Interviewer: A phenylalanine sits at the start of a helix on our target, a PEGA domain-containing protein from a Puniceicoccaceae bacterium.

The target sequence is MYFLNGLIWLVLMAMLSSCSSSKSGNFSAQQTVSIESIPSGAEIFCHGKKLGTTPIELSFQTDIVHEIYFKKPGFKSGVGYLNPMLKNNEKQFIQFGMAKDMGYYYSLSPSKLSVELKWEALPDTRGIVPFELMGALSMKADQMLRSGDLTDAEHKIAVRQIIELFE

The starting minibinder is SEREKKIREARKAMKEIEKEIREELKEAKKEYLKAREKGEEDPEELYDEYLEKVMKRMREAKEEYLKPKLALLEAKAE

The predicted pose of the binder on its target:
């Protein structure tokens, strides 16, 4: 009787479907994250999509990594990450069965992402920077302020970054 | 060699200036942080004064560095 074979196959397929922790159609919990940069006014991007200009608050799903790119004229590009973390008050032993609550157990870290962008004229090297460069960098920063390529606030940031090279 | 002696002396003078300036920058930062911790003055004004002091010192250092730098370049050209 061929019905028993068909019934066994259907039960096996149903069990396979039931055994999968389906993520289809589940809610991803959302978390509002503050995103800022130093200097402010950087454009931010995630997955190639422009999200806005810092400082900004945006909602992100809590169960994946978000890679946030920062772009600001006069400064080198930056990157920051929002990482899923299990909530401190939740034990992993309580998690059973229902996939729709997976995002409920995660939060994003950090909840306030702050990225400092390096001034574009800073050297990239970790090695010893020639002391003679200090004067040239100082003059370049002042020139960029005078031409309007840096605001007063951005110029202070660049100057601080020059100082830190020679500490 | 007399040439090599001149090169060593110029480099030593340059290193001494660099060391002096690094110590002065470090002291300026300590003064700023100490004044900020007291809370008697505007933190933003203190920071601006700190940056201006350091930038002035960096410009002065460029001028101080010029003499041993020229001596080094002249010795290398011989």
């Amino acid at each position: 009787m061929y019905f028993l074979n068909g019934l066994i196959w259907l039960v096996l397929m149903a069990m396979l479907s039931s055994c999968s922790s389906s993520k289809s159609g589940n809610f991803s919990a959302q978390q509002t994250v503050s995103i800022e940069s130093i200097p402010s006014g950087a454009e931010i991007f995630c997955h190639g999509k422009k999200l806005g200009t810092t400082p900004i608050e945006l909602s992100f799903q809590t169960d994946i990594v978000h890679e946030i790119y920062f772009k600001k004229p006069g400064f080198k590009s930056g990157v920051g990450y929002l990482n899923p973390m299990l909530k401190n008050n939740e034990k992993q032993f309580i998690q059973f069965g229902m996939a729709k609550d997976m995002g409920y157990y995660y939060s994003l870290s950090p909840s306030k992402l702050s990225v400092e962008l390096k001034w574009e004229a800073l050297p990239d090297t970790r090695g010893i920077v020639p002391f003679e460069l200090m004067g040239a960098l100082s003059m370049k920063a002042d020139q960029m302020l005078r031409s309007g390529d840096l605001t007063d606030a951005e110029h202070k940031i660049a100057v601080r970054q020059i100082i830190e090279l020679f500490e | 060699s007399e040439r090599e002696k001149k090169i060593r002396e110029a480099r030593k003078a340059m290193k001494e200036i660099e060391k002096e300036i690094r110590e002065e920058l470090k002291e300026a930062k300590k003064e700023y942080l100490k004044a900020r911790e007291k809370g008697e003055e505007d933190p933003e004004e203190l920071y601006d004064e700190y940056l201006e002091k350091v930038m002035k010192r960096m410009r002065e250092a460029k001028e101080e560095y010029l003499k041993p730098k020229l001596a080094l370049l002249e010795a290398k050209a011989e």

How does the binder meet that ring?

Designer: Its first helix brings Glu18 and Ile21 against the target's Phe131, and its second adds Ala61 and Tyr65. All structures and binding effects here are a model's predictions, not measurements.

Interviewer: Call the best design so far the parent. Does E18Y+L51T leave its affinity intact?

Designer: No, predicted affinity drops. In the parent, Glu18 lies against the target's Phe131, and Leu51 against its Lys156. Tyrosine adds bulk and threonine shortens a greasy contact, but the mutant has no reliable placement to show which matters.

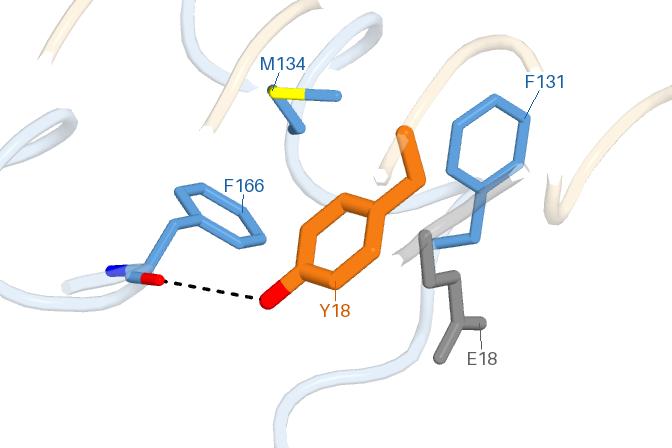
E18Y near the target's Phe131, Met134 and Phe166, with old side chains gray, new ones orange and target residues blue. Only one of the repeated predictions is pictured each time, with dashes for its possible hydrogen bonds; the text follows the consensus of the predictions, so the two can differ.

Interviewer: Might E24Y+K69Y make a weaker binder?

Designer: Yes, weaker by prediction. The binder's Glu24 has no lasting contact, but Lys69 forms a salt bridge with the target's Glu132. Losing that charge is a plausible cause, though the mutant's placement is uncertain.

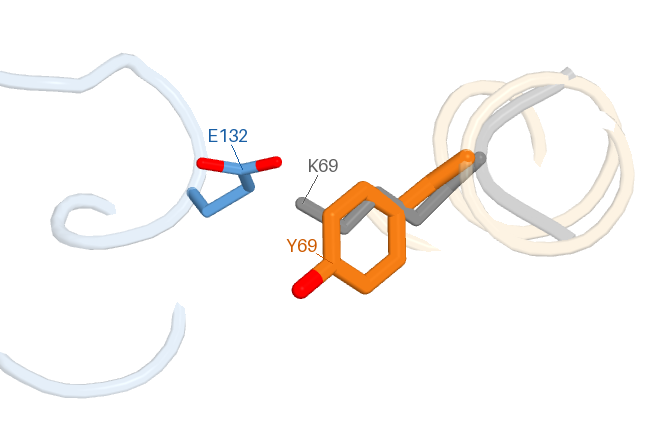
K69Y beside the target's Glu132, overlaid on the parent's pose.

Interviewer: Is E18K+D48N+Y65T stronger than the parent?

Designer: No, it is predicted to be weaker, with no dependable pose. The swaps reverse a charge beside the target's Phe131, neutralize the partner of its Lys156, and remove a ring lying against Phe131 and Glu132. Any could be responsible.

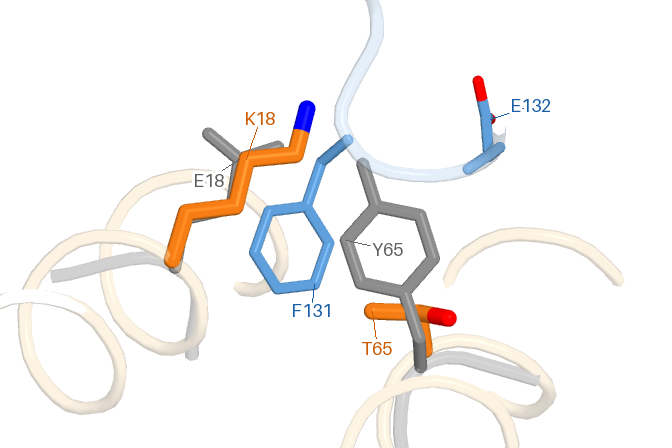
Y65T and E18K by the target's Phe131 and Glu132, overlaid on the parent's pose.

Interviewer: Does affinity survive K5R+A61S?

Designer: Predicted affinity actually increases, making this the parent. Binder position 5 stays off the interface. Ala61 rested against the target's Phe131, whereas Ser61, small but more polar, only grazes Gly135. The binder's Tyr65 also leaves Phe131, so the contacts don't explain the gain.

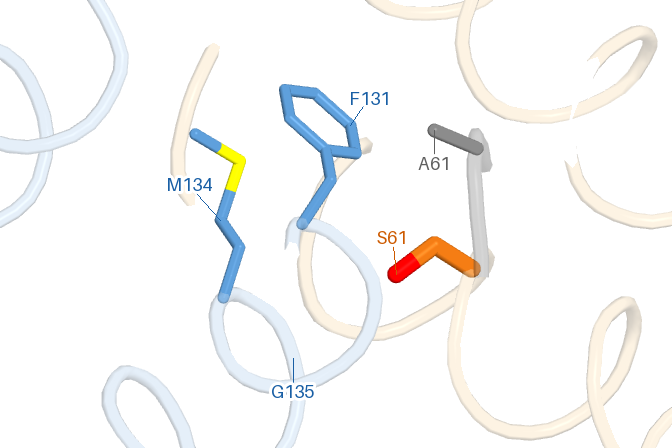
A61S near the target's Phe131, Met134 and Gly135.

Interviewer: I wonder whether Y50K+M55I weakens binding.

Designer: Yes, greatly, in the prediction. On the second helix, Tyr50 brushes the target's Ile163, while Met55 lies against Ser138 and Val159. Branched isoleucine may fit less well than flexible methionine, or lysine may suit the greasy Ile163 poorly. No trustworthy pose settles it.

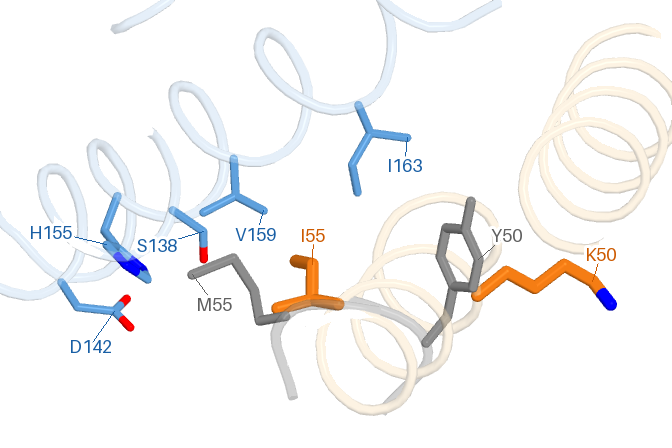
M55I and Y50K with the target's Ser138, Val159 and Ile163.

Interviewer: Does M58Y+R59E+E18Q bind more strongly?

Designer: No, computed binding is weaker, and the binder shifts. Met58 nestled among the target's Met134, Ser138 and Ile162. Tyr58 instead meets Phe131, Met134 and Gly135, hydrogen bonding to the glycine's backbone. Glu59 gives up the salt bridge to the target's Asp142, while Gln18 extends from Phe131 to Pro130 and Phe166. The larger ring may force the shift, and the new contacts apparently don't compensate.

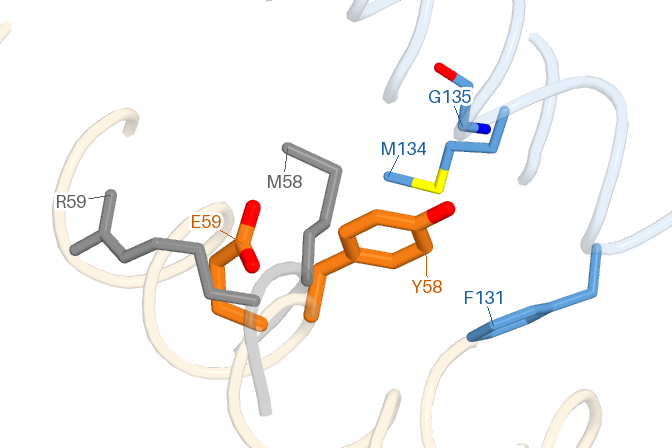
M58Y and R59E with the target's Phe131, Met134 and Gly135, the old binder overlaid on the new pose.

Interviewer: Is affinity preserved with R36L+K62R?

Designer: It is predicted to rise, and both swaps carry forward. Binder position 36 has no regular partner either way. Lys62 touched the target's Met139, and Arg62 reaches Gly135 too. Arginine's broad, flat end may cover that helix better, though the swap isn't tested alone.

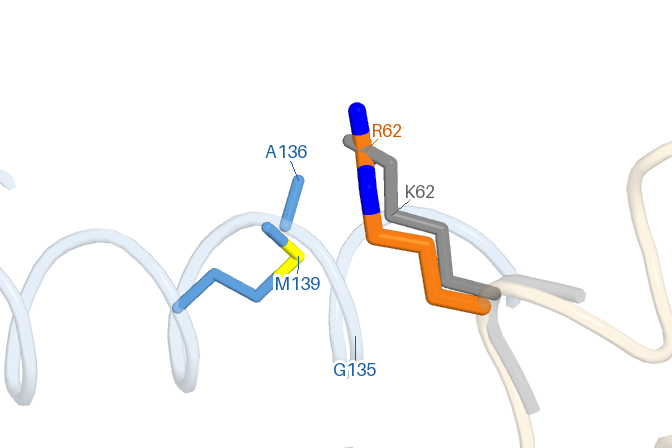
K62R beside the target's Gly135, Ala136 and Met139.

Interviewer: Would D48K+Y50H be a weaker binder?

Designer: Yes, far weaker in the model, with no credible placement. The binder's Asp48 pairs with the target's Lys156, so lysine there probably turns attraction into repulsion. His50 also puts a more polar ring where tyrosine skimmed the target's Ile163.

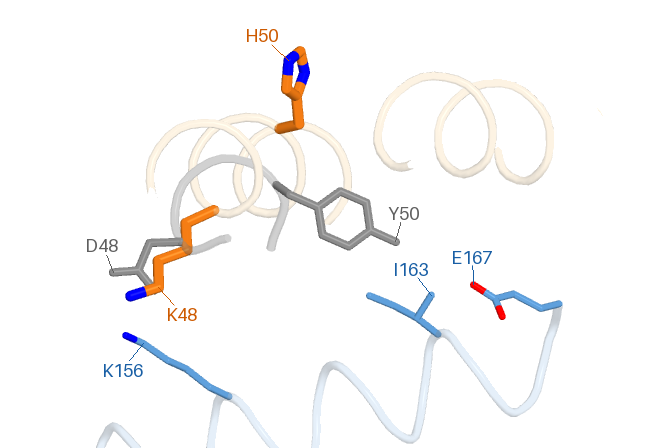
D48K and Y50H near the target's Lys156, Ile163 and Glu167, overlaid on the parent's pose.

Interviewer: Is I21L+V54A stronger than the parent?

Designer: Yes, it is predicted to be stronger and becomes the parent. Ile21 touched the target's Phe131, whereas Leu21 spans Phe131 and Phe166. Ala54 only skims Ile163, which valine pressed against. The binder's Ile17 now reaches Phe131, Glu18 reaches Phe166, and Arg22 hydrogen bonds to the backbone of Val129, though some contacts elsewhere disappear. Together the swaps may seat the first helix better against both rings.

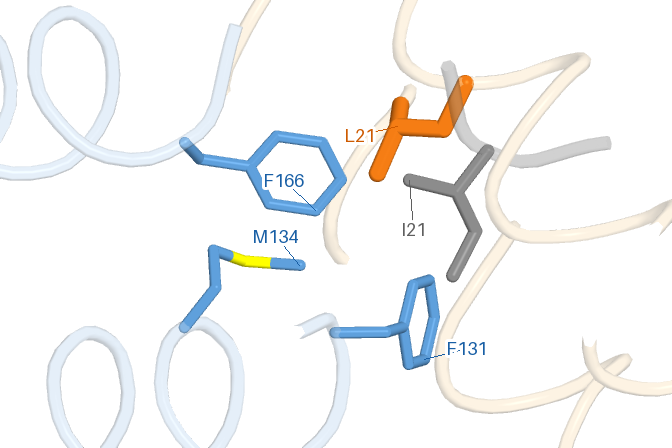
I21L among the target's Phe131, Met134 and Phe166.

Interviewer: Does M14Q+K29L+L51T keep affinity intact?

Designer: No, predicted affinity falls sharply, and the binder docks differently. Position 14 loses its faint touch on the target's Glu132. Lys29 paired with Glu167, but Leu29 settles among Met134, Ile162 and Ile163. Leu51 lay along Lys156 and Arg160, but Thr51 hydrogen bonds to Asp142. Losing those two anchors may let the binder wander.

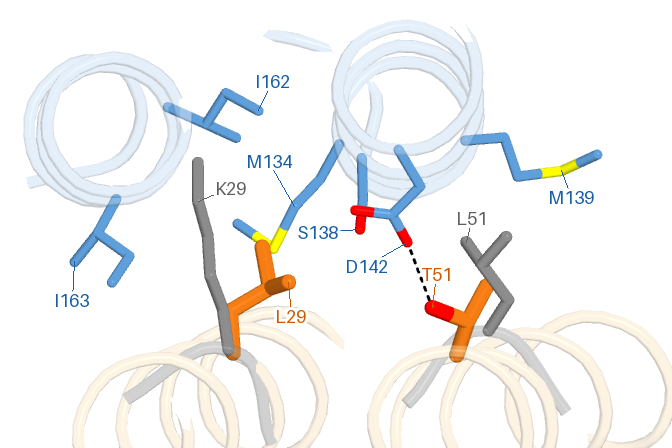
K29L and L51T with the target's Met134, Asp142, Ile162 and Ile163, the old binder overlaid on the new pose.

Interviewer: Could you tell me whether K26R+L70Q weakens binding?

Designer: Not weaker, just about equivalent in the prediction, so the parent stays. Either long, positive side chain at binder position 26 rests against the target's Glu167, and position 70 remains outside the interface.

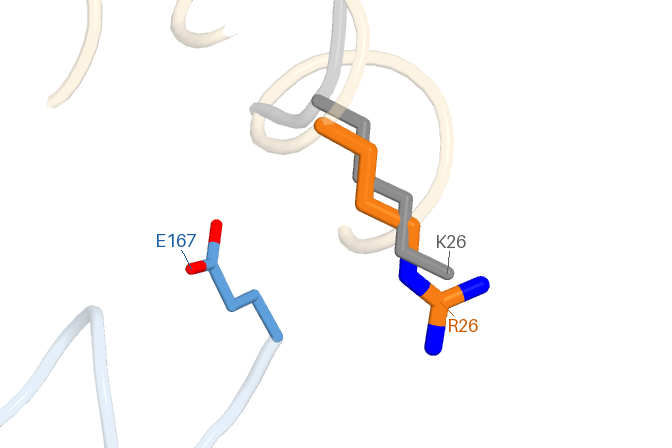
K26R beside the target's Glu167.

Interviewer: Is L51Q+R62K a stronger binder?

Designer: No, it is expected to be much weaker. Gln51 hydrogen bonds to the backbone of the target's Lys156 and touches Val159, giving up leucine's contact with the Lys156 and Arg160 side chains. Lys62 keeps Gly135 but loses Phe131, which arginine reaches in this parent. New hydrogen bonds, including one from the binder's Tyr50 to Glu167, seem a poor trade for that coverage.

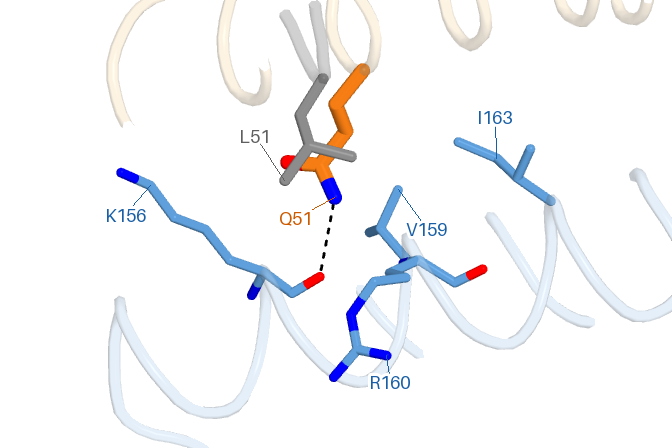
L51Q among the target's Lys156, Val159, Arg160 and Ile163.

Interviewer: Does affinity hold with L21Y+L51K?

Designer: No, computed affinity drops steeply, and no clear pose emerges. Tyrosine may crowd leucine's place between the target's Phe131 and Phe166. Lys51 brings positive charge toward its Lys156 and Arg160, whose hydrocarbon stems seem to prefer a greasy neighbor.

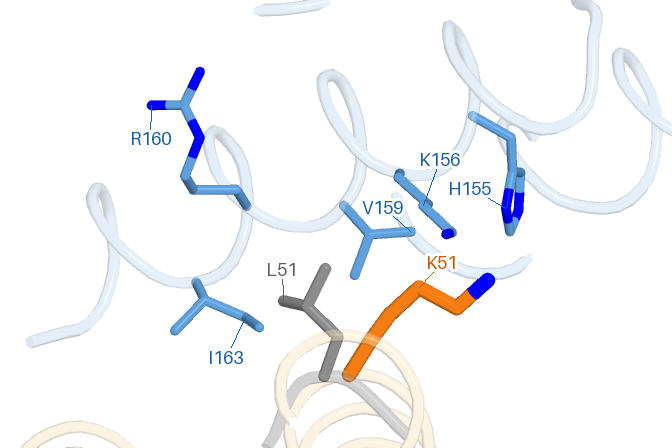
L51K near the target's Lys156, Val159 and Arg160.

Interviewer: Might E18L+L25R weaken the binder?

Designer: Yes, substantially, according to the model, which cannot place it reliably. The binder's Glu18 touches both target phenylalanines, and Leu25 touches Phe166. Arginine could be awkward on that greasy patch, and its effect can't be separated from that of Leu18.

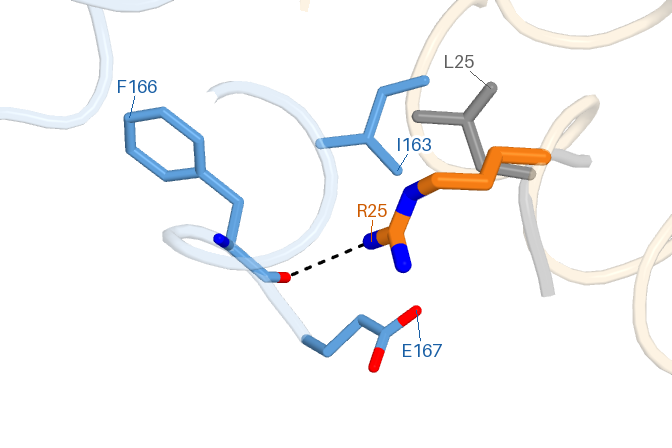
L25R near the target's Ile163, Phe166 and Glu167.

Interviewer: Is R22V+L25H+M58Q stronger than the parent?

Designer: No, far weaker by prediction. Val22 touches the target's Glu167 but cannot make arginine's hydrogen bonds to the backbone of Val129 and Phe166. His25 moves from Phe166 to Ile163, and Gln58 keeps Met134 but loses Ile163. The binder's Glu18 and Leu21 also leave Phe166, so uncovering that ring probably contributes.

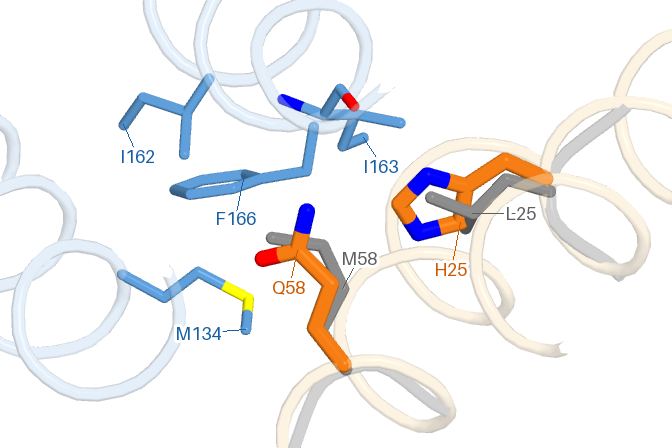
M58Q and L25H with the target's Met134, Ile163 and Phe166, the old binder overlaid on the new pose.

Interviewer: Does L21P+R62H+Y65Q leave affinity intact?

Designer: No, predicted affinity plunges, without a convincing pose. All three original side chains touch the target's Phe131, and Tyr65 also hydrogen bonds to Glu132. Proline tends to break helices, histidine lacks arginine's reach, and glutamine lacks tyrosine's ring, so each is suspect.

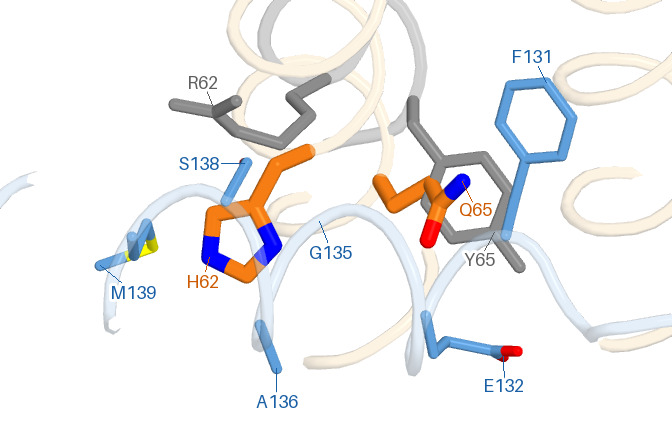
R62H and Y65Q near the target's Phe131, Glu132 and Gly135.

Interviewer: I wonder whether K26R+Y47F+R59A makes a weaker binder.

Designer: It is stronger, in fact, by prediction, and becomes the parent. Arg26 keeps the contact with the target's Glu167. Phe47 still lies against Arg160 but loses tyrosine's hydrogen bond to it. Position 59 has no stable partner in this parent or the mutant, and the binder's Arg62 trades Gly135 for Met139. K26R made little difference alongside L70Q, which hints at the other swaps, but the contacts offer no clear cause.

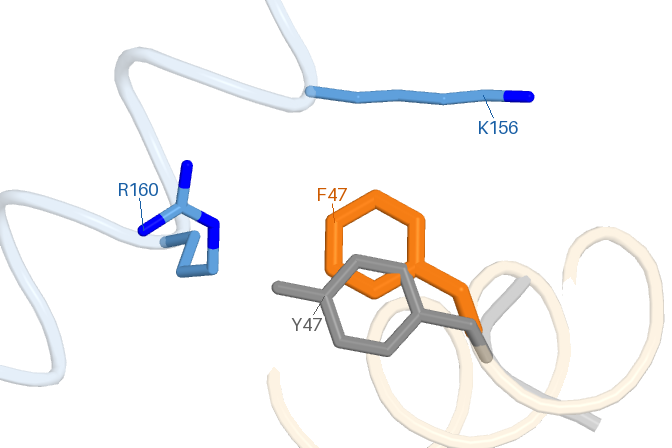
Y47F beside the target's Lys156 and Arg160.

Interviewer: Does M14W+M55Q bind more strongly?

Designer: No, modelled binding is weaker. Trp14 loses methionine's light touch on the target's Glu132. Gln55 still meets Val159, though a polar amide may suit that greasy side chain less well. The binder's Arg22 also leaves Glu167, and Arg62 leaves Met139.

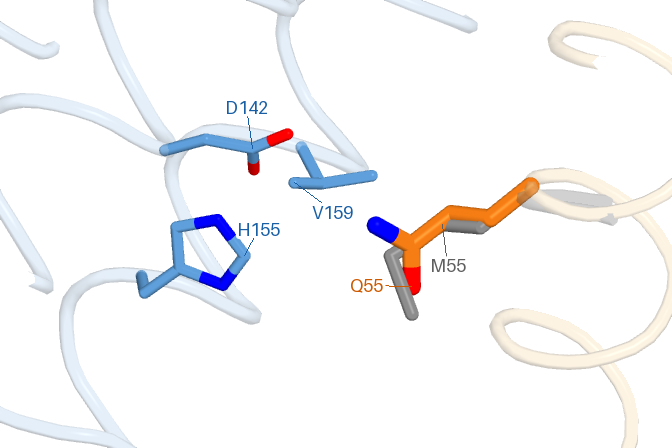
M55Q near the target's Asp142, His155 and Val159.

Interviewer: Which design comes out best?

Designer: The one carrying K5R+I21L+K26R+R36L+Y47F+V54A+R59A+A61S+K62R. It is predicted to bind far better than the start, with a confidently modelled interface.

Its sequence is SERERKIREARKAMKEIEKELREELREAKKEYLKALEKGEEDPEELFDEYLEKAMKRMAESREEYLKPKLALLEAKAE

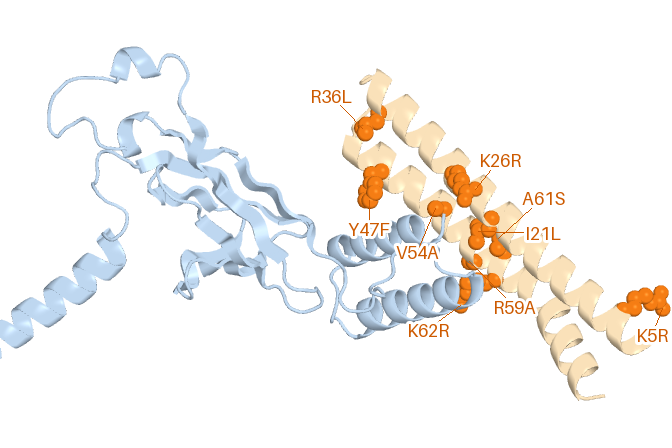
The whole final complex, with the target pale blue, the binder pale orange and side chains differing from the start as orange spheres.

Interviewer: What does this target want from a binder?

Designer: The predictions favor covering its Phe131 and Phe166, using leucines at binder positions 21 and 25, supported by Ile17, Glu18, Arg62 and Tyr65. Arg22 adds hydrogen bonds to the target's backbone. Along the second helix, they favor flexible, greasy Met55 and Met58 against the target's Val159, Met134 and Ile163, with Leu51 and Phe47 along its Lys156 and Arg160 patch. Small residues serve at binder positions 54 and 61.

Around that core, they favor complementary charges: the binder's Asp48 for Lys156, Lys29 for Glu167 and Lys69 for Glu132. Because the swaps come in groups, individual blame is uncertain. Still, the predictions argue against breaking those pairs, replacing Glu18, putting proline or bulky rings at 21, and putting polar or charged side chains at 25, 51 or 58.